A phenylalanine, with its large aromatic ring, sits on one of the helices of this target, a phage transcriptional regulator from Alteromonadales. The binder is a nanobody.

Target sequence: MSATNSIVNYEKGAMKIIRNKQTYSARLLKLEEVLNLLSISKAYHFALLNEESKSFDPAYPKQISIGIRAVRYSEKELLEWIEIKKSGGRA

Starting nanobody: QVQLVESGGGLVQAGDSLRLSCAASGRTSRIKSMAWFRQAPGKEREFVAAISWIGGETYYADSVRGRFTISKDNAKNTVNLRMNSLKSEDTAIYYCAAATAMDLDQYSDTDFYFYWGQGTQVTVSS

Modelled complex:
């Protein structure tokens, strides 16, 4: 399948082809899926979200309420955050 | 900064009731849920009860369901734990905790909560 419509990140040295971004841009992930995607601990995930935390990151995707009891995370925003970390975090 | 202060602990006899309170102060507007945890000597900290700040939904550990009631007072930024029919196995230090994130699947996990009180001792003698 070579007709994948990829949105290529044009940042220098970090070109990545995101498979079928339209399909993934609509996807919302549960916390467990986020932790697996990022390979991070639950404690670190919540530290990234808390503005009083030493690890706080204002670019980290915020929670999305899809009902009074359901919280999800945008896969698109997570993938974009990964690209930011790859570009800025390589030392 | 959020500060949590527990009160209401003490020594009681089995079968008695006790009411714990947790007062939140500081930048409390971002609190989304609060919980009680407890730690008995030589054991890990365990979940007791939680309440979501918006909507007021409550959650309980199986060991306390039907005996303990968590409630909130929005005007005073306090959360209360009414403990009925106390047993010797309820003896522990009870900690108040608060989270600034919303996730009902995570209410029983200590990693979900960023702010913690100093704890209040509850001792149930038989």
């Amino acid at each position: 399948m070579s007709a994948t419509n990829s949105i290529v990140n044009y940042e220098k040295g970090a070109m990545k082809i995101i498979r079928n971004k339209q399909t993934y841009s609509a996807r919302l992930l549960k916390l467990e899926e986020v932790l697996n995607l990022l390979s991070i601990s639950k404690a670190y995930h919540f530290a990234l979200l808390n503005e009083e935390s030493k690890s706080f990151d204002p670019a980290y995707p915020k929670q999305i309420s899809i009902g009074i009891r359901a919280v999800r995370y945008s896969e698109k925003e997570l993938l974009e955050w990964i690209e930011i970390k790859k570009s800025g975090g390589r030392a | 900064q959020v500060q949590l202060v527990e009160s209401g602990g003490g020594l009681v006899q089995a079968g008695d009731s006790l009411r714990l309170s947790c007062a939140a102060s500081g930048r409390t507007s971002r609190i989304k849920s609060m919980a009680w945890f407890r730690q008995a000597p030589g054991k890990e900290r365990e979940f007791v009860a939680a309440i979501s700040w918006i909507g007021g939904e409550t959650y309980y550990a199986d060991s306390v369901r039907g005996r303990f009631t968590i409630s909130k007072d929005n005007a005073k930024n306090t959360v209360n734990l009414r403990m009925n029919s106390l047993k010797s196995e309820d003896t522990a230090i009870y900690y108040c905790a608060a989270a600034t994130a919303m996730d009902l699947d995570q209410y029983s996990d200590t990693d979900f909560y960023f702010y913690w009180g100093q704890g209040t001792q509850v001792t149930v003698s038989s």

All structures and outcomes here come from prediction, so real binding may differ. Numbering runs sequentially along each chain, without an antibody numbering scheme. Each design changes the parent, meaning the best nanobody so far. The first parent is the starting sequence, which cannot be placed reliably on the target.

## Design 1: D109Q and F112L

Here's what D109Q and F112L do to this binder: they lower its predicted affinity. Both lie in CDR3, the third binding loop, where one removes a negative charge and the other an aromatic ring. Neither parent nor variant docks reliably, so contacts cannot explain the drop.

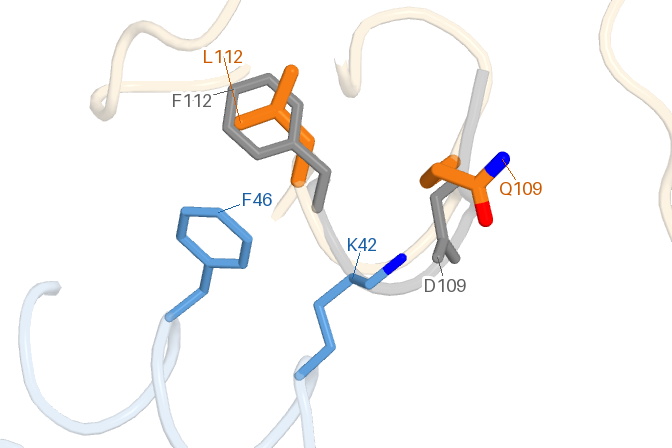
D109Q and F112L with target K42 and F46, showing old side chains in gray, new ones in orange and target residues in blue. These views use one predicted model apiece and draw its polar contacts as dashes; the text follows the consensus of the predictions, so the two can differ.

## Design 2: D109N

When D109N is introduced into the parent, predicted binding declines. Asparagine keeps roughly the shape of aspartate without its charge, so the charge may be useful in this parent. The placement remains too uncertain to identify a partner.

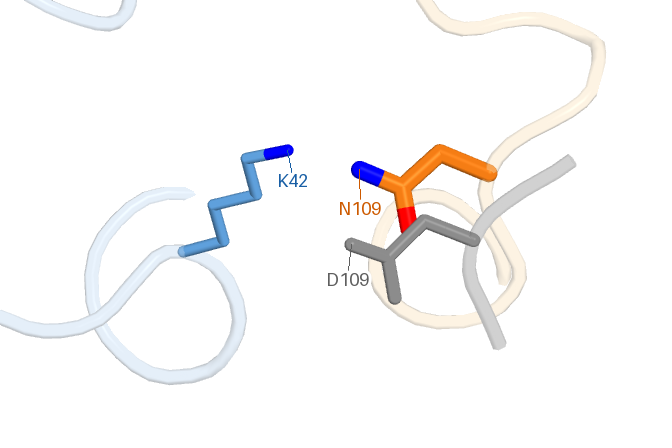
D109N with target K42.

## Design 3: F114L and Y115D

Once F114L and Y115D are made, the modelled interaction is undermined. The end of CDR3 loses neighbouring aromatic rings and gains an acid. With no dependable structure, we cannot tell which change matters.

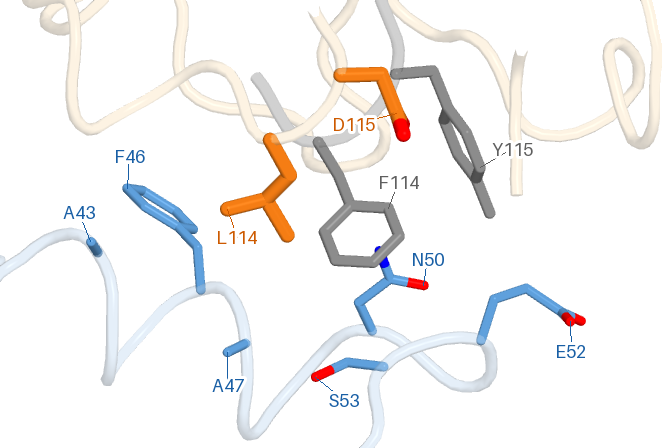
F114L and Y115D with target A43, F46, A47, N50, E52 and S53.

## Design 4: L104I

For the L104I variant, the predicted strength of binding stays about the same. This CDR3 change moves a branch in the side chain while preserving its size and hydrophobicity. The docking is still unresolved, and L104 stays.

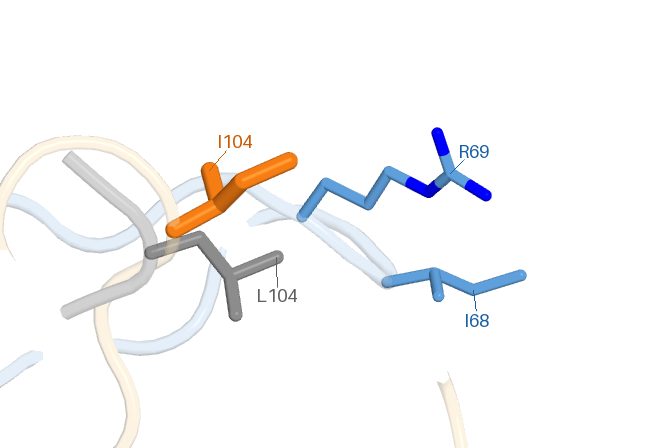
L104I with target I68 and R69.

## Design 5: A101G and Y115F

Together, A101G and Y115F lower the expected affinity. Glycine makes the CDR3 backbone more flexible, while phenylalanine lacks tyrosine's hydrogen-bonding hydroxyl. Either could be costly, but there are no trustworthy contacts to check.

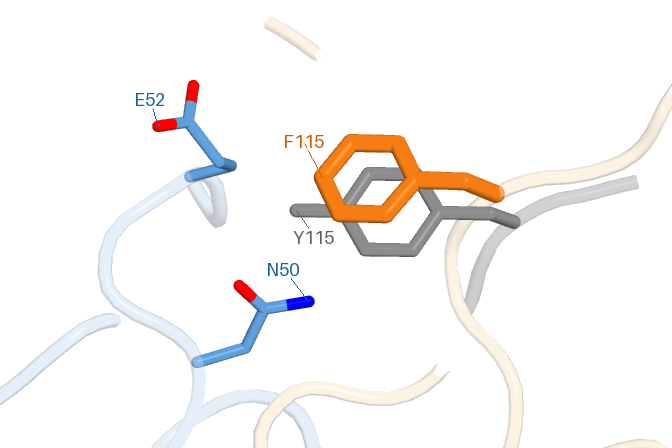
Y115F with target N50 and E52.

## Design 6: D109E and F114W

When D109E and F114W enter the parent, computed binding declines. These CDR3 changes keep the acid and the aromatic character but enlarge both side chains. The binder still finds no clear position, leaving the cause open.

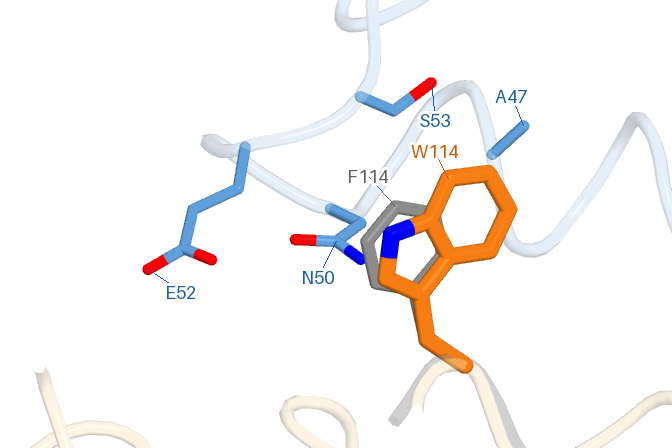
F114W with target A47, N50, E52 and S53.

## Design 7: Y59D and M102S

Once Y59D and M102S are made, the predicted interaction is strengthened. The nanobody now settles into a credible position, with the backbone of its CDR3 residue S102 hydrogen-bonding to the backbone of target A70, in a strand. D59, in CDR2, has no consistent partner.

A backbone bond does not need serine itself, though a smaller side chain may let the loop approach the strand. Neither change is tested alone, so the credit is shared, and both pass into the new parent.

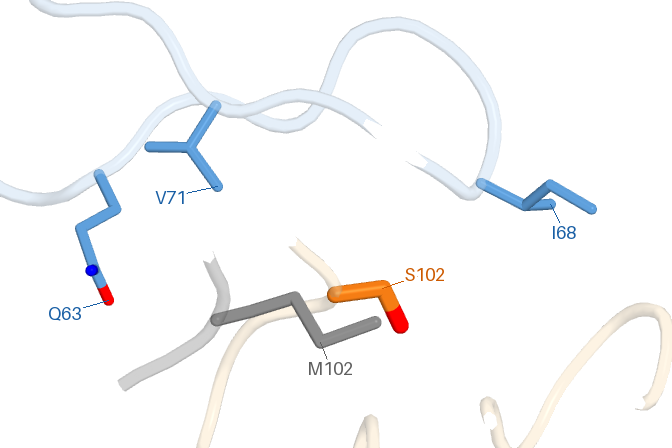
M102S with target Q63, I68 and V71.

## Design 8: T100P and D109N

For the variant with T100P and D109N, both in CDR3, the predicted strength of binding grows. Binder P100 only brushes target Q63, as the threonine did. Binder D109 had a salt bridge to target K42, whereas N109 just grazes K42 and F46. The hydrogen bond from binder Q106 to K42 also disappears.

These contacts do not explain the gain. Proline may stiffen the loop in a useful shape, but that is an inference. D109N alone was unfavourable in design 2, a reminder that a change must be judged in its context. Both changes carry forward.

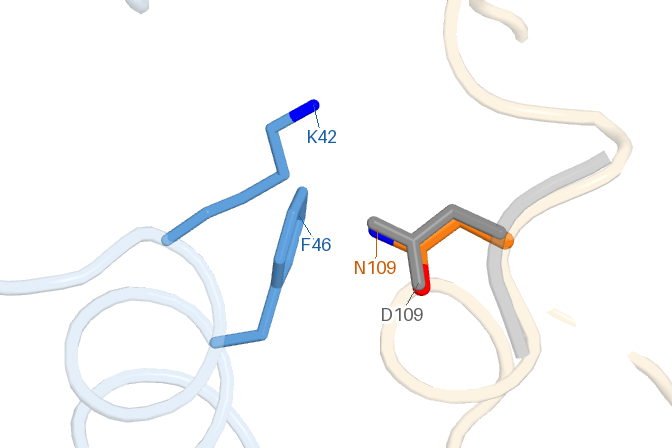
D109N with target K42 and F46.

## Design 9: D103E and Y107F

Here's what D103E and Y107F do to this binder: they sharply lower its predicted affinity. In CDR3, E103 rests against target V71 as the aspartate did, while F107 loses the tyrosine's light touch on target I68. Elsewhere, binder E57 leaves I68 and binder A101 leaves target Q63. These wider losses suggest that the loops shift, though either change could be responsible.

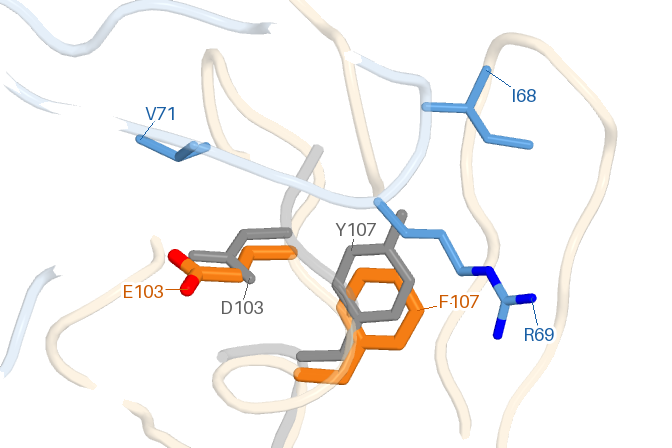
D103E and Y107F with target I68, R69 and V71.

## Design 10: F112L and F114A

When F112L and F114A are introduced, predicted binding falls steeply. In the parent's CDR3, F112 lies against target F46, and F114 covers target L49 and N50. The variant no longer docks convincingly. Smaller side chains probably leave this largely hydrophobic helix surface poorly covered, although their separate costs are unknown.

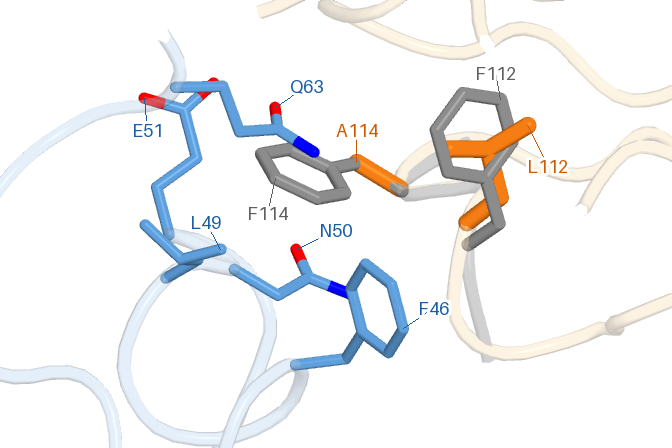
F114A and F112L, with the variant laid onto the parent's pose, beside target F46, L49, N50, E51 and Q63.

## Design 11: R30L

Once R30L is made, the modelled interaction is severely undermined. Binder R30, in CDR1, forms a salt bridge with E51 in a target loop. Leucine cannot pair with that acid, and the binder's placement becomes unreliable. Because this change comes alone, it is good evidence that the arginine matters, most likely through its charge and reach.

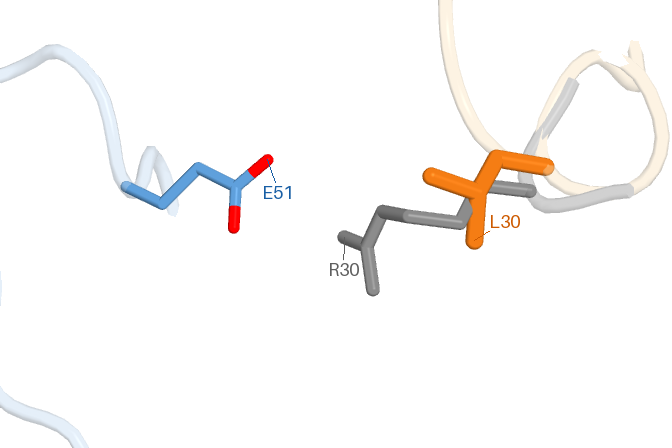
R30L with target E51.

## Design 12: A101S and F114P

For the A101S and F114P variant, the expected strength of binding shrinks greatly. In the parent's CDR3, A101 nestles against target Q63 and F114 against target L49 and N50, but the variant has no well-defined position. Serine adds polarity at a close contact, while proline removes the aromatic ring and constrains the backbone. Either could spoil the fit.

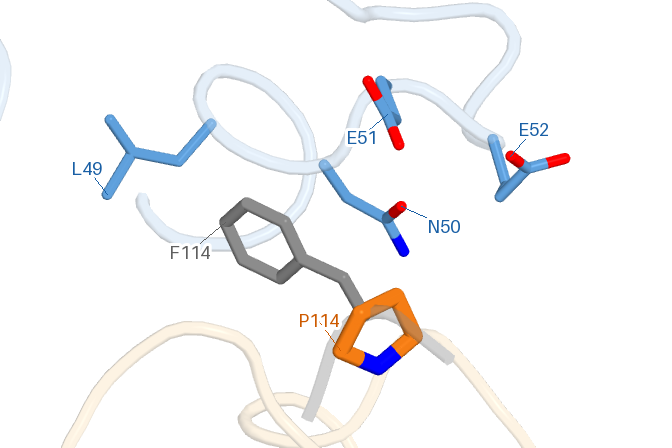
F114P with target L49, N50, E51 and E52.

## Design 13: Y107I

Y107I raises this binder's predicted affinity by a large margin. The CDR3 tyrosine only skimmed target I68, and the isoleucine lightly touches target R69 instead. The more telling difference is in CDR2, where binder D59 gains a salt bridge to R69 as binder E57 comes away from I68.

A compact, branched side chain may give R69 room to meet D59, something the phenylalanine in design 9, still a bulky ring, might not offer. A change can apparently help through its neighbours while touching little itself. This design becomes the parent.

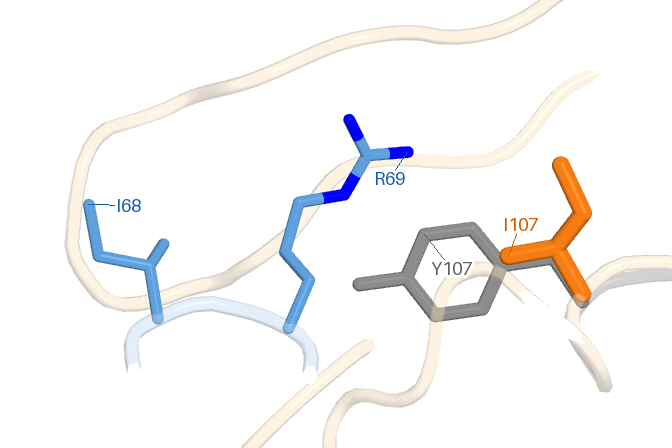
Y107I with target I68 and R69.

## Design 14: A101G and S102F

When A101G and S102F are introduced into the parent's CDR3, predicted binding declines sharply. G101 only grazes target Q63 and V71, whereas the alanine sat firmly against Q63. F102 keeps the backbone hydrogen bond to target A70 and leans on target R69.

R69 now forms its salt bridge with binder E57 in place of D59. Binder D103 gains contact with target A70, and binder Q106 with target L31. New contacts evidently need not mean a better fit: the ring may displace R69, or the glycine may loosen the loop.

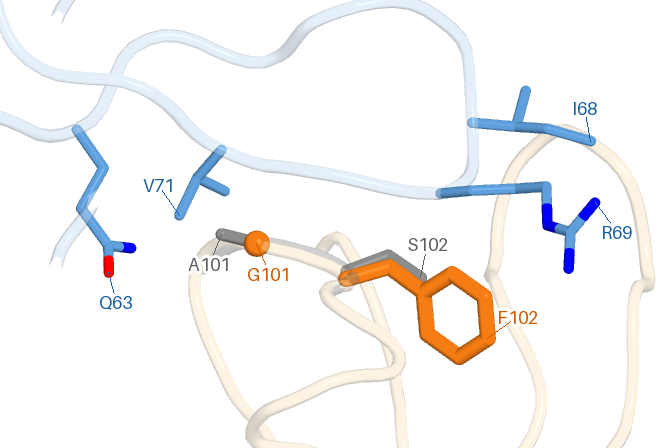
S102F and A101G with target Q63, I68, R69 and V71.

## Design 15: D59P and D111K

Once D59P and D111K are made, the computed interaction is badly weakened, and the binder can no longer be placed with confidence. Proline in CDR2 removes the acid that paired with target R69. In CDR3, D111 fitted against target A43 and F46, and lysine brings a longer, positive side chain to a helix that already carries K42. Both are plausible causes.

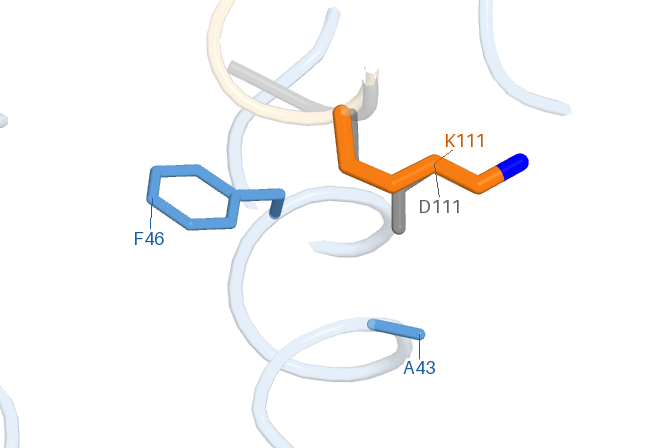
D111K with target A43 and F46.

## Design 16: N109Q and F114H

For the N109Q and F114H variant, the predicted strength of binding shrinks dramatically. In the parent's CDR3, N109 is at the fringe of target K42 and F46, while F114 lies against target L49 and N50. The variant's docking is uncertain. Histidine is smaller and more polar than phenylalanine and may suit L49 poorly, but the longer glutamine could also contribute.

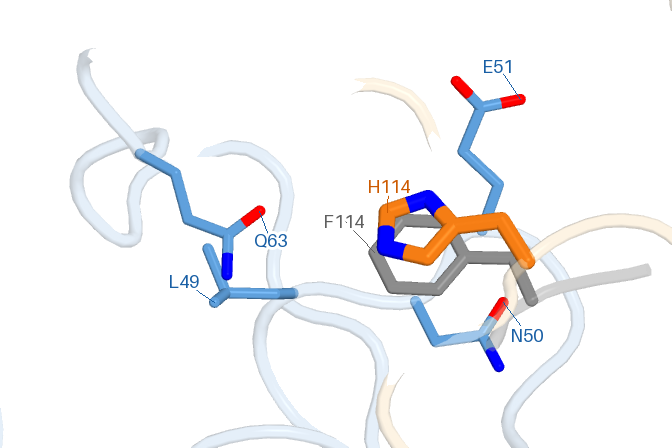
F114H with target L49, N50, E51 and Q63.

## What this target wants

The best nanobody is design 13, which carries Y59D, T100P, M102S, Y107I and D109N. It has a confidently modelled interface and is predicted to bind far better than the start.

Final nanobody: QVQLVESGGGLVQAGDSLRLSCAASGRTSRIKSMAWFRQAPGKEREFVAAISWIGGETDYADSVRGRFTISKDNAKNTVNLRMNSLKSEDTAIYYCAAAPASDLDQISNTDFYFYWGQGTQVTVSS

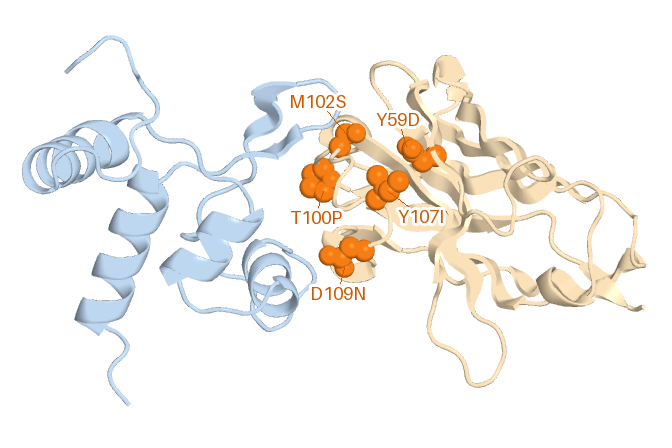
The final complex, with the target in pale blue, the binder in pale orange and side chains that differ from the start as orange spheres.

Along the target's helix, the predictions favour close packing. Binder Q106, D111 and F112 surround target F46, and binder F114 covers L49 and N50. Keep both phenylalanines: every design replacing either fares worse, although always alongside another change. A salt bridge to target K42 appears dispensable.

In the adjoining loop, target E51 calls for a positive partner, binder R30. Binder Y115 also hydrogen-bonds to E51 and rests against E51 and E52.

Around the target's strand, the predictions favour backbone pairing, from binder S102 to A70 and from binder L104 to R69. Binder A101 sits against target Q63, D103 against V71, and E57 and L104 against R69. The favoured arrangement gives R69 an acidic partner at binder position 59, with a compact hydrophobic residue at 107.

The predictions argue most directly against losing R30 or restoring tyrosine at 107. Paired changes also advise caution with glycine or serine at 101, a bulky ring at 102, proline at 59 and lysine at 111.